An antibody Fv against a HicB family antitoxin

A phenylalanine on a strand of the target, a type II toxin-antitoxin system HicB family antitoxin, lay where both chains of the starting antibody met it. Beside that strand ran a helical stretch mixing hydrophobic and acidic side chains. Nothing here was measured: all structures and outcomes were computed predictions.

Target sequence: MNRQYTLQYWLDDDWYVGRLLEVPGVFSQAPTLEELKENIKEVYQLMMEDELEDLMLKNKDFKELELTI

Starting design: VH: QVQLVQSGAEVRKPGASVTVSCKTSGYTFTRRNIVWVRQAPGQGLEWMGVIDPKSGEPYFAQKFKGRVTLTRDTSTSTVFMELSSLRSDDTAIYYCARALFYGPKFPFENQFDFWGQGTLVTVSS VL: DIVMTQSPLSLPVTPGEAASISCRSSQSLDKGGGLIFLDWYLQKPGQSPQLLIYLASNRHTGVPHRFSGSGSGTEFTLKISRVEAEDVGVYYCMQFRHPSTFGQGTKVEIK

Here is the predicted structure of the unmutated complex.
Amino acid sequence: MNRQYTLQYWLDDDWYVGRLLEVPGVFSQAPTLEELKENIKEVYQLMMEDELEDLMLKNKDFKELELTI
Amino acid sequence: QVQLVQSGAEVRKPGASVTVSCKTSGYTFTRRNIVWVRQAPGQGLEWMGVIDPKSGEPYFAQKFKGRVTLTRDTSTSTVFMELSSLRSDDTAIYYCARALFYGPKFPFENQFDFWGQGTLVTVSS
Amino acid sequence: DIVMTQSPLSLPVTPGEAASISCRSSQSLDKGGGLIFLDWYLQKPGQSPQLLIYLASNRHTGVPHRFSGSGSGTEFTLKISRVEAEDVGVYYCMQFRHPSTFGQGTKVEIK
Repeated sequence: MNRQYTLQYWLDDDWYVGRLLEVPGVFSQAPTLEELKENIKEVYQLMMEDELEDLMLKNKDFKELELTI
Repeated sequence: QVQLVQSGAEVRKPGASVTVSCKTSGYTFTRRNIVWVRQAPGQGLEWMGVIDPKSGEPYFAQKFKGRVTLTRDTSTSTVFMELSSLRSDDTAIYYCARALFYGPKFPFENQFDFWGQGTLVTVSS
Repeated sequence: DIVMTQSPLSLPVTPGEAASISCRSSQSLDKGGGLIFLDWYLQKPGQSPQLLIYLASNRHTGVPHRFSGSGSGTEFTLKISRVEAEDVGVYYCMQFRHPSTFGQGTKVEIK
């Protein structure tokens, strides 16, 4: 599912530095804006996968059923 | 539980090489960078380099370029640090640590939240 | 490389009193947007280092609230509001504007 996010970015010492407004822990830097965008997408994706995996490990005693709505 | 377990102490003569392993567990190996930090006896911490375990791409502190090799084995979730052309001033405890991943290019290294137990490497004639 | 200078290098403290450790960088660690590329670590006697504070002021999970970090630009401070016996060890600041470099360490000990 695609969601639209706001990338706030600026220059620091000739590096593009950026952060997602909606997800405060996602930030990165790169020499070009396109590389910054790529880094941000990867960091976001890994953060979301990491949070899901951590949730699954904490709920190891769950059972699964198929539910049609 | 996240763990980083390092190989045991090593003794080497000057001019030799040494390899220290760092086996990770309790998380997805490819999601976090691994940094190497050393500490000479009675001294502070010195950053050596970092490896991205997904790509295997390393970056080194300038002081160690040409003498340090970082590799990984994804099937065993293990990182290896080889230091060559050893000198007596390379005697130190060598640590691996887990760091945040900040993108596939131009990483920076912070938040070392889990550390290995350290490996003493002694270089003496 | 950015040089990190800590003071004091040795800090004897009385249990229950406050402690303050300073760290100065040779260049600004501000990256804009409120991002400050500084972490703090504690190495207790005989142990590996442990993360205390990241991005200058954020406590790592499980770190007691008596630890706080502050500062910006080139000057940073770690404070321990009431020192406990378990807080002894060497405290390091680390910058990560690449390559990462550590300060010399501040040894905190109970007097």

Numbering is sequential along each chain, not by an antibody scheme. Initially, heavy-chain CDR3 and light-chain CDR1 and CDR2 surrounded target Phe27, while heavy-chain CDR1 faced the acidic helix.

Variant 1 changed heavy-chain Thr28 to His and Phe108 to Asn, and light-chain Asp30 to Lys and Gly32 to Met. It ranked lower than the start. No reliable pose emerged. Heavy-chain Phe108 had rested against target Phe27, Ser28 and Gln29, a surface that a small amide would probably cover poorly, while Thr28 had hydrogen-bonded to target Glu53.

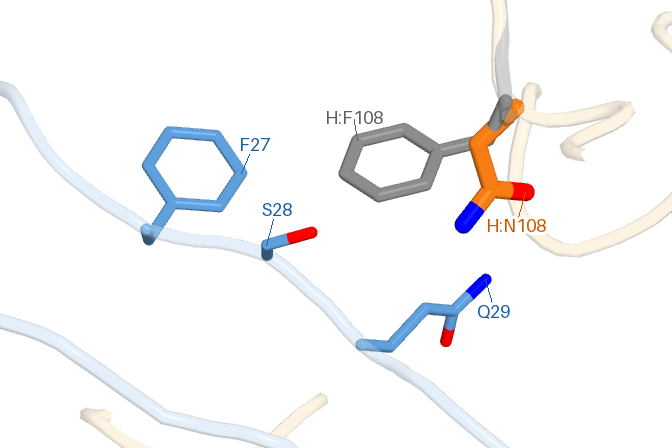
Heavy-chain Phe108 to Asn, laid onto the earlier pose, with the old side chain gray, the new one orange, and target Phe27, Ser28 and Gln29 blue. These views use one predicted model apiece and draw its polar contacts as dashes; the text goes by what most predictions agree on, which may be fewer bonds.

Heavy-chain Arg31 to Gly and Phe108 to Thr, with light-chain Phe37 to Trp, made variant 2, which also ranked lower. Its placement was uncertain. Glycine could not replace the arginine's salt bridges to target Glu49, Asp50 and Glu53, and both phenylalanines had touched target Phe27, so either region may have suffered.

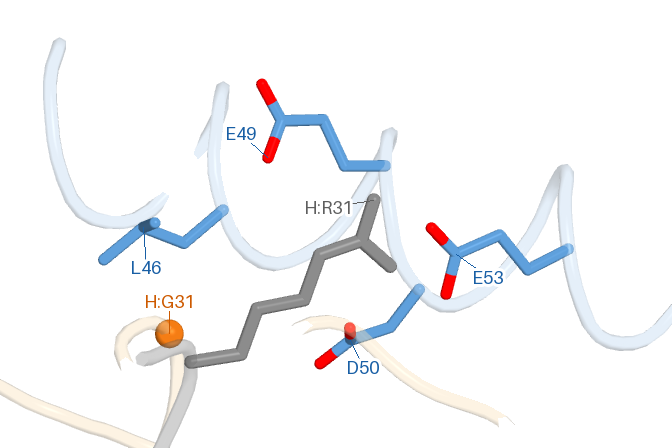
Heavy-chain Arg31 to Gly beside target Leu46, Glu49, Asp50 and Glu53.

Variant 3 combined heavy-chain Lys105 to Tyr, Phe106 to Gln, Phe108 to Trp and Asp113 to Asn. It ranked higher and became the running best. In a shifted pose, Tyr105 took over the patch of target Trp15, Pro31 and Glu35 from Phe106, and Gln106 hydrogen-bonded to target Ser28. Trp108 kept an aromatic ring against the strand. Asn113 formed hydrogen bonds to target Asp50 and Asp54, where aspartate had made no lasting contact, plausibly because like charges repel. Elsewhere, heavy-chain Lys54 lost its salt bridge to target Glu42. No single mutation could be credited.

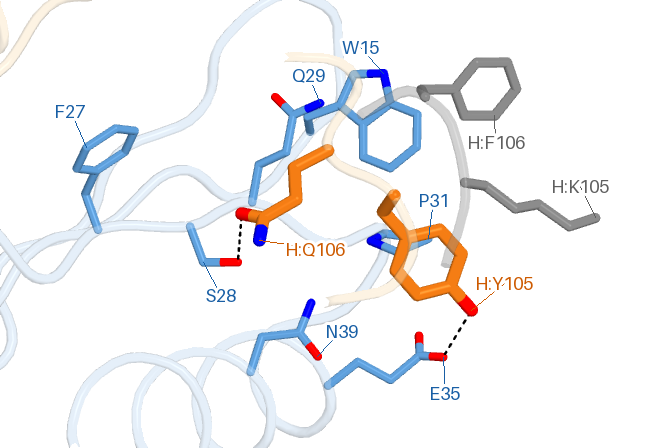
Heavy-chain Lys105 to Tyr and Phe106 to Gln near target Trp15, Ser28, Pro31 and Glu35, with the old binder laid onto the new pose.

With heavy-chain Phe101 to Asn and Gln111 to Met, variant 4 ranked higher, and both mutations were carried forward. Position 101 gave up its packing against target Leu46. Met111, however, settled against target Met47, which glutamine had only grazed. A flexible nonpolar side chain suits such a neighbor, and that gain may have outweighed the lost ring.

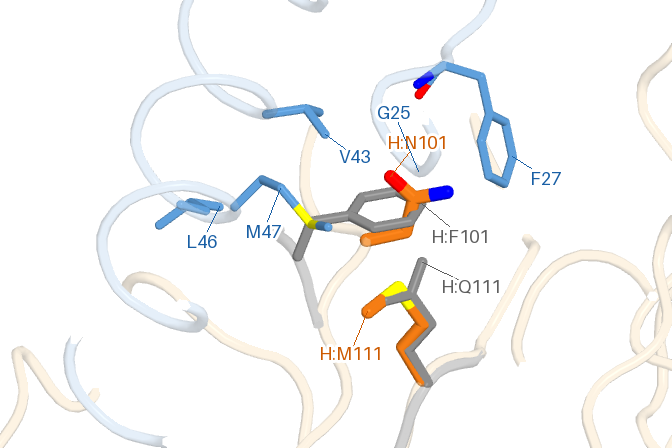
Heavy-chain Phe101 to Asn and Gln111 to Met with target Phe27, Val43, Leu46 and Met47.

Variant 5 carried heavy-chain Leu100 to Ile, Tyr105 to Arg and Asn110 to Leu, plus light-chain Phe96 to Gln. It ranked far lower than the running best. Heavy-chain Leu100 had lain against target Leu46 and Met47, and light-chain Phe96 against target Phe27. Disturbed hydrophobic packing was a possible cause, though there was no dependable pose to show it.

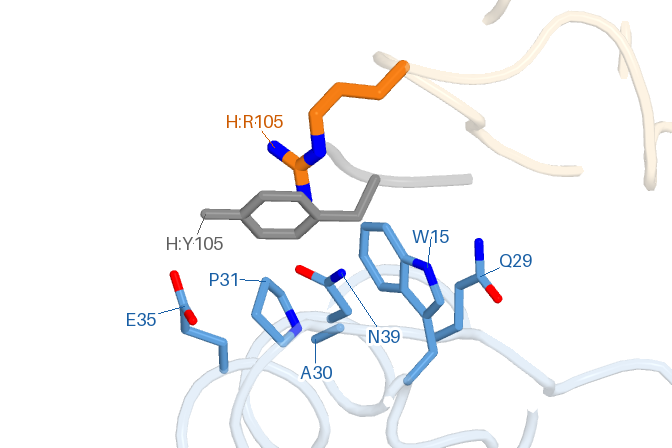
Heavy-chain Tyr105 to Arg, laid onto the earlier pose, near target Trp15, Pro31 and Glu35.

Heavy-chain Arg98 to Met and Phe114 to Trp joined light-chain Leu35 to Ala and Phe37 to Leu in variant 6, which ranked much lower. The complex could not be modelled with confidence. Methionine lacked the charge that had paired Arg98 with target Asp50 and Glu53, and both light-chain mutations shrank side chains bordering target Phe27. Either loss could have mattered.

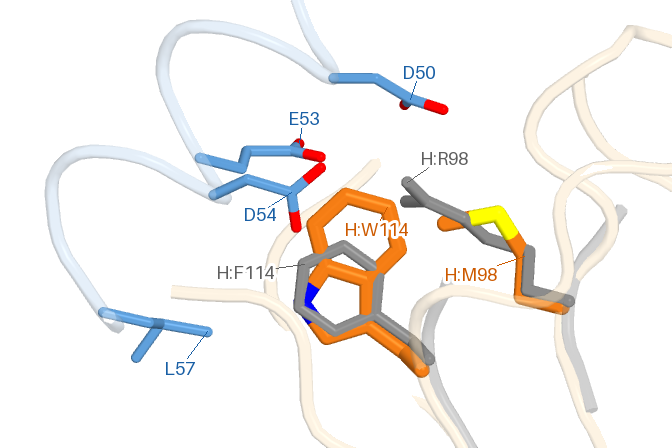
Heavy-chain Phe114 to Trp and Arg98 to Met, laid onto the earlier pose, with target Asp50, Glu53, Asp54 and Leu57.

Variant 7 changed heavy-chain Asn101 to Val, Tyr105 to Arg and Gln106 to Asn. Ranking higher, it replaced variant 4 as the running best. The shorter Asn106 kept the hydrogen bond to target Ser28 and added bonds to the side chain and backbone of target Gln29. This may have compensated for Arg105, which retained only target Trp15 among the tyrosine's partners. Val101 merely brushed target Val43 and Leu46.

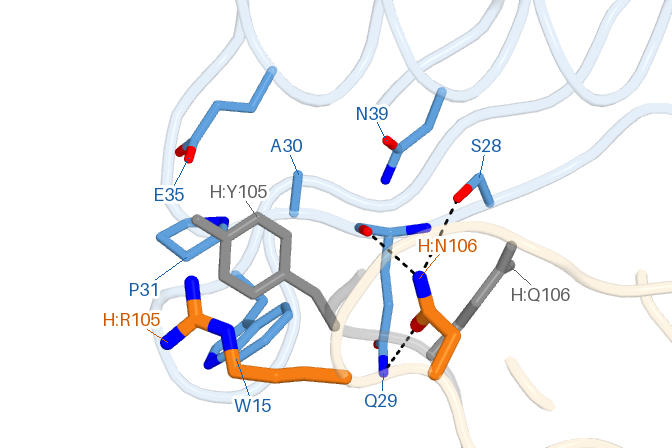
Heavy-chain Tyr105 to Arg and Gln106 to Asn with target Trp15, Ser28, Gln29 and Glu35.

In variant 8, heavy-chain Tyr102 to Gln came with light-chain Leu35 to Ala and Tyr54 to Ile. The result ranked far lower and had no trustworthy pose. Heavy-chain Tyr102 had spanned strand and helix by touching target Phe27 and Val43, while light-chain Leu35 had covered target Trp10, Arg19 and Phe27. Smaller replacements probably filled these spaces poorly.

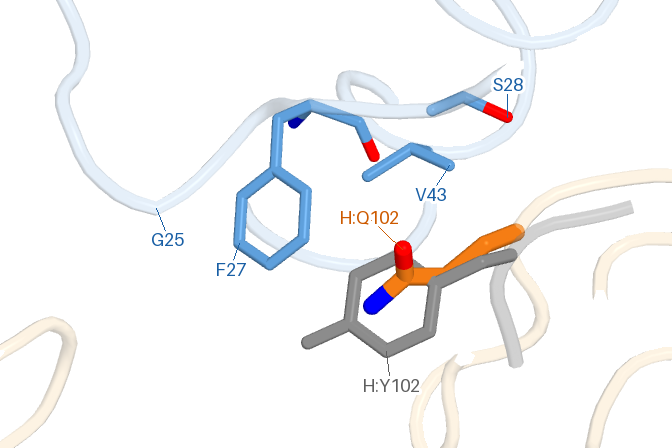
Heavy-chain Tyr102 to Gln among target Gly25, Phe27, Ser28 and Val43.

Variant 9 paired heavy-chain Gly26 to Lys with Asn106 to Leu and ranked much lower. Position 26 stayed at the fringe, but leucine, having no polar side-chain atoms, dropped the hydrogen bonds to target Ser28 and Gln29. Heavy-chain Tyr102 also left target Phe27, Ser28 and Val43 for Glu42 and Leu46, suggesting that the amide had helped position the loop.

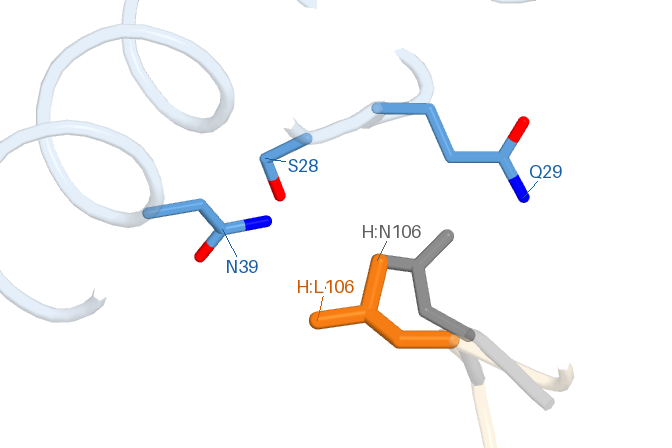
Heavy-chain Asn106 to Leu beside target Ser28, Gln29 and Asn39.

Heavy-chain Arg32 to Tyr, Leu100 to Ile and Asn106 to Gln, with light-chain Phe37 to Leu, gave variant 10. It ranked lower. Heavy-chain Tyr32 preserved the contacts with target Leu46 but not the salt bridges to Glu49 and Asp50, a likely cost. On the same chain, Ile100 lost its packing with target Leu46 and Gln106 its bond to target Ser28. Light-chain Leu37 still reached target Phe27.

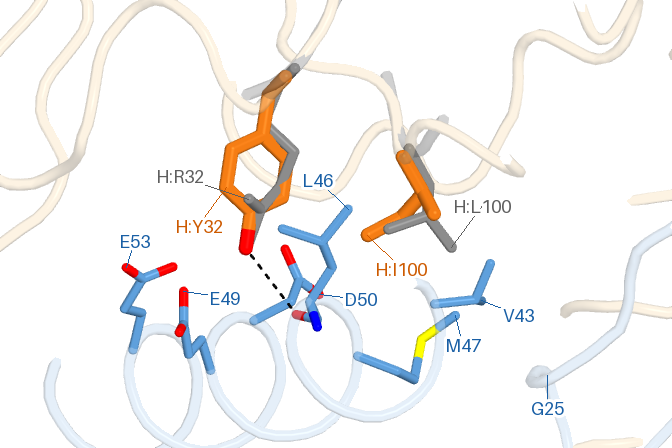
Heavy-chain Arg32 to Tyr and Leu100 to Ile with target Leu46, Met47, Glu49 and Asp50.

Variant 11 introduced heavy-chain Val101 to Asn, Pro104 to Lys and Asn106 to Gln, and light-chain Lys31 to Ile. It ranked far lower. The light-chain isoleucine could make neither the salt bridge to target Asp12 nor the hydrogen bond to Gln29. Heavy-chain Lys104 gained contact with target Asn39, but heavy-chain Tyr102 left the strand, perhaps because removing proline loosened the loop.

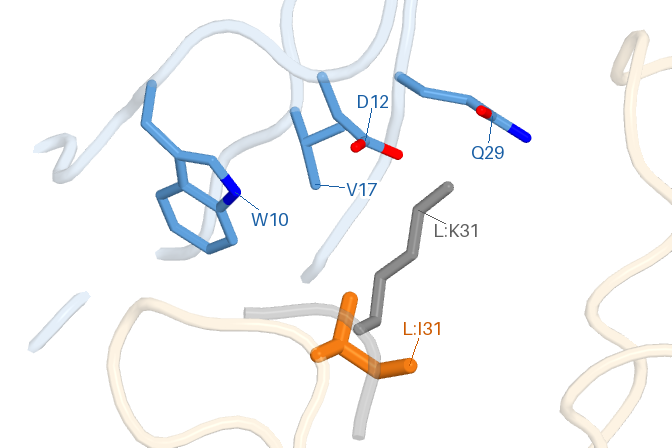
Light-chain Lys31 to Ile near target Trp10, Asp12, Val17 and Gln29.

The heavy-chain mutations Val101 to Gly, Arg105 to Pro and Trp108 to Phe left variant 12 ranked much lower. No convincing pose was found. Arg105 had leaned on target Trp15, and Trp108 on the target's Phe27 strand. Glycine frees a backbone and proline restricts it, so together they may have reshaped the loop.

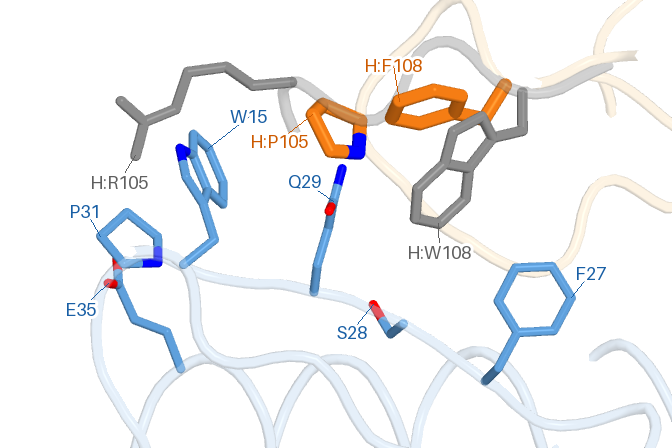
Heavy-chain Trp108 to Phe and Arg105 to Pro with target Trp15, Phe27, Ser28 and Gln29.

Variant 13, with heavy-chain Leu100 to Ile and Gly103 to Ser, ranked far lower. Isoleucine only skimmed target Leu46 and Met47, where leucine had packed. Ser103 gained a hydrogen bond to target Gln29, yet heavy-chain Tyr102 lost its hold on target Phe27, Ser28 and Val43. Branching nearer the backbone, or adding a side chain at the glycine, may have distorted the loop.

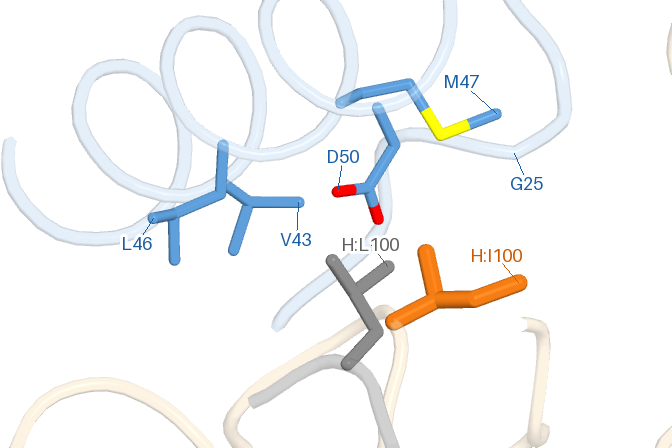
Heavy-chain Leu100 to Ile beside target Val43, Leu46, Met47 and Asp50.

Variant 14 changed heavy-chain Arg31 to Lys, Arg105 to Lys and Trp108 to Phe, and light-chain Lys31 to Arg. It ranked much lower. In the heavy chain, the salt bridge to target Glu42 passed from position 31 to Lys105, which left target Trp15, and Phe108 no longer covered target Ser28. Light-chain Arg31 kept the pairing with target Asp12. These modest differences did not readily explain so large a fall.

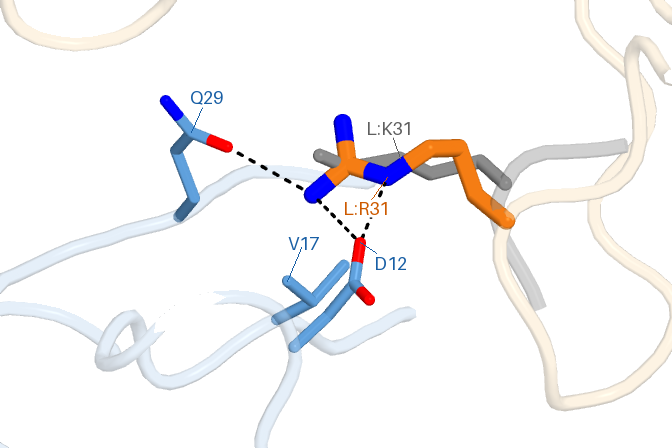
Light-chain Lys31 to Arg with target Asp12, Val17 and Gln29.

Light-chain Phe37 to Tyr and Phe96 to Trp made up variant 15, which ranked far lower. Both original rings had touched target Phe27. An added hydroxyl and a larger ring may have crowded that pocket, although the new pose was too uncertain to tell.

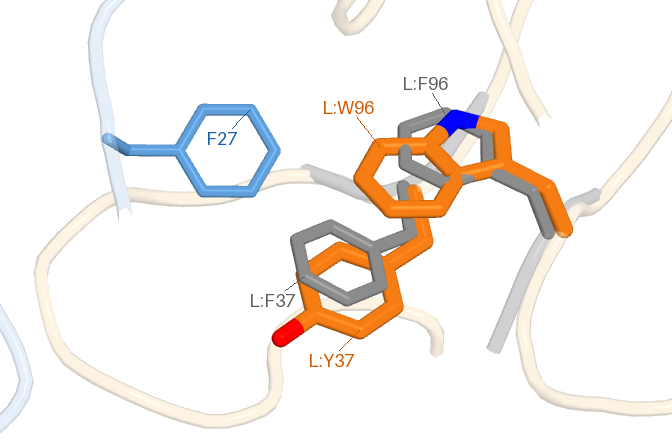
Light-chain Phe37 to Tyr and Phe96 to Trp, laid onto the earlier pose, around target Phe27.

Variant 16 combined heavy-chain Tyr27 to Ile, Tyr102 to Phe and Phe114 to Met with light-chain Gly32 to Pro, and ranked much lower. Heavy-chain Phe102 still met target Phe27 but lost Val43 and the backbone bond to Ser28. Met114 only grazed target Leu57, where phenylalanine had covered Glu53, Asp54 and Leu57. The proline's new packing against target Trp10 and Asp12 apparently did not compensate.

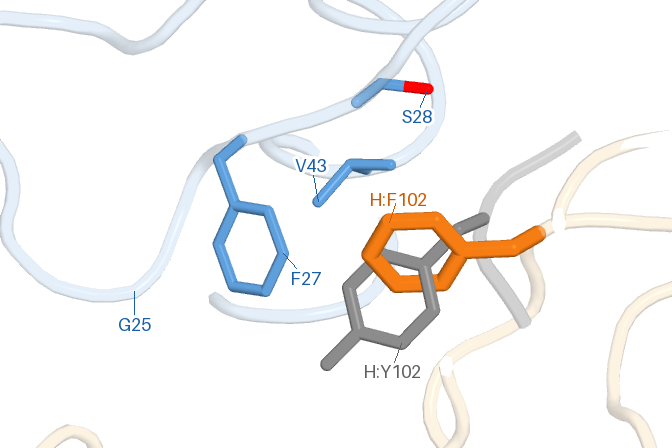
Heavy-chain Tyr102 to Phe among target Gly25, Phe27, Ser28 and Val43.

With heavy-chain Arg32 to Trp and Asn113 to Lys, plus light-chain Gly34 to Thr, variant 17 ranked far lower. Lys113 formed salt bridges to target Asp50 and Asp54, and Thr34 hydrogen-bonded to target Arg19. Heavy-chain losses may have counted for more: position 32 gave up its salt bridges, Arg98 parted from target Glu53, and Asn106 lost its bonds to target Gln29.

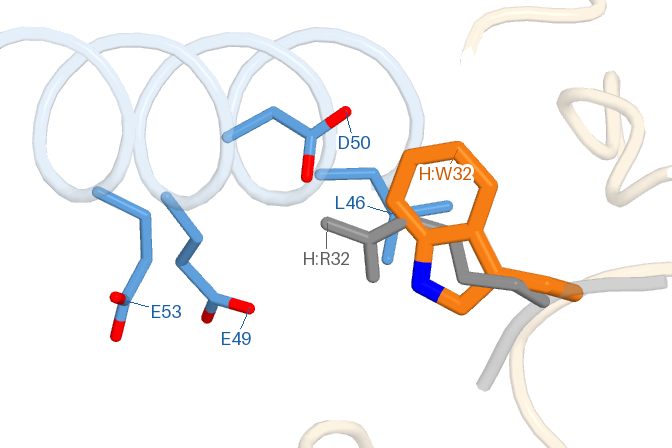
Heavy-chain Arg32 to Trp beside target Leu46, Glu49, Asp50 and Glu53.

Variant 18 carried heavy-chain Leu100 to Phe and Asn113 to Asp. It ranked far lower. Phe100 kept target Leu46 and Met47 and added Val43, but Asp113 placed a negative charge beside target Asp50, where asparagine had hydrogen-bonded. Repulsion would agree with variant 3, though the bulkier ring could also have contributed.

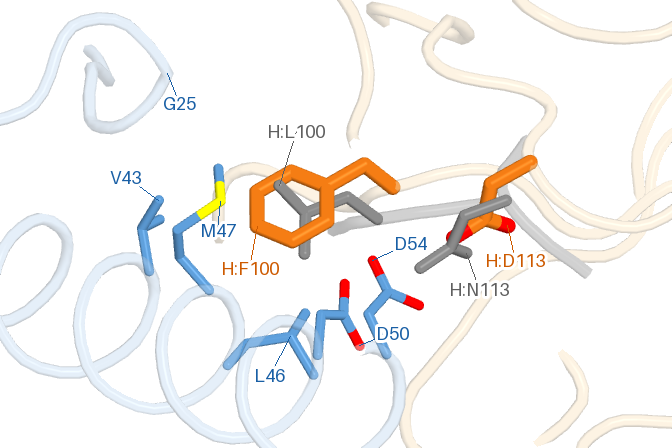
Heavy-chain Leu100 to Phe and Asn113 to Asp with target Val43, Leu46, Met47, Asp50 and Asp54.

Variant 7 was the overall best, ranking far higher than the start with a confidently predicted interface. Its accumulated mutations, all heavy-chain, were Phe101 to Val, Lys105 to Arg, Phe106 to Asn, Phe108 to Trp, Gln111 to Met and Asp113 to Asn.

Final design: VH: QVQLVQSGAEVRKPGASVTVSCKTSGYTFTRRNIVWVRQAPGQGLEWMGVIDPKSGEPYFAQKFKGRVTLTRDTSTSTVFMELSSLRSDDTAIYYCARALVYGPRNPWENMFNFWGQGTLVTVSS VL: DIVMTQSPLSLPVTPGEAASISCRSSQSLDKGGGLIFLDWYLQKPGQSPQLLIYLASNRHTGVPHRFSGSGSGTEFTLKISRVEAEDVGVYYCMQFRHPSTFGQGTKVEIK

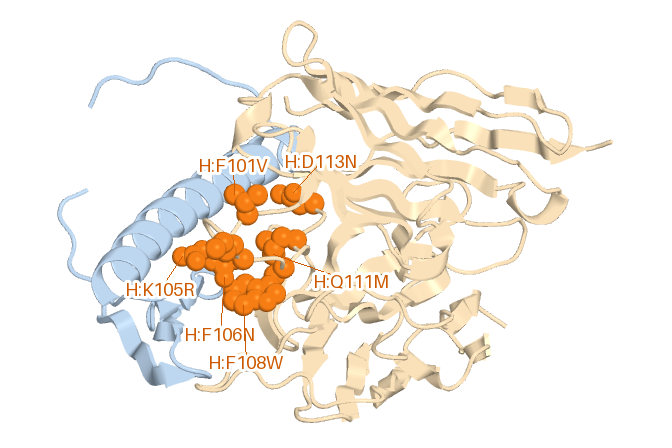
The final complex, with the target pale blue, the binder pale orange, and side chains that differ from the start as orange spheres.

The predictions favored a hydrophobic enclosure for target Phe27, built from heavy-chain Tyr102 and Trp108 and light-chain Leu35, Phe37, Leu55 and Phe96. Alongside it, they favored a short amide at heavy-chain 106 for target Ser28 and Gln29, and light-chain Lys31 for target Asp12. On the helix, nonpolar heavy-chain Leu100, Met111 and Phe114 covered target Leu46, Met47 and Leu57, while heavy-chain Arg31, Arg32, Arg98 and the neutral Asn113 met the surrounding acids.

Because mutations always came in groups, the lesson for each position remained an inference. Changes to avoid, by these predictions, were an acid near target Asp50, loss of the helix-facing arginines, resized light-chain residues around target Phe27, and loop mutations that drew heavy-chain Tyr102 off the strand.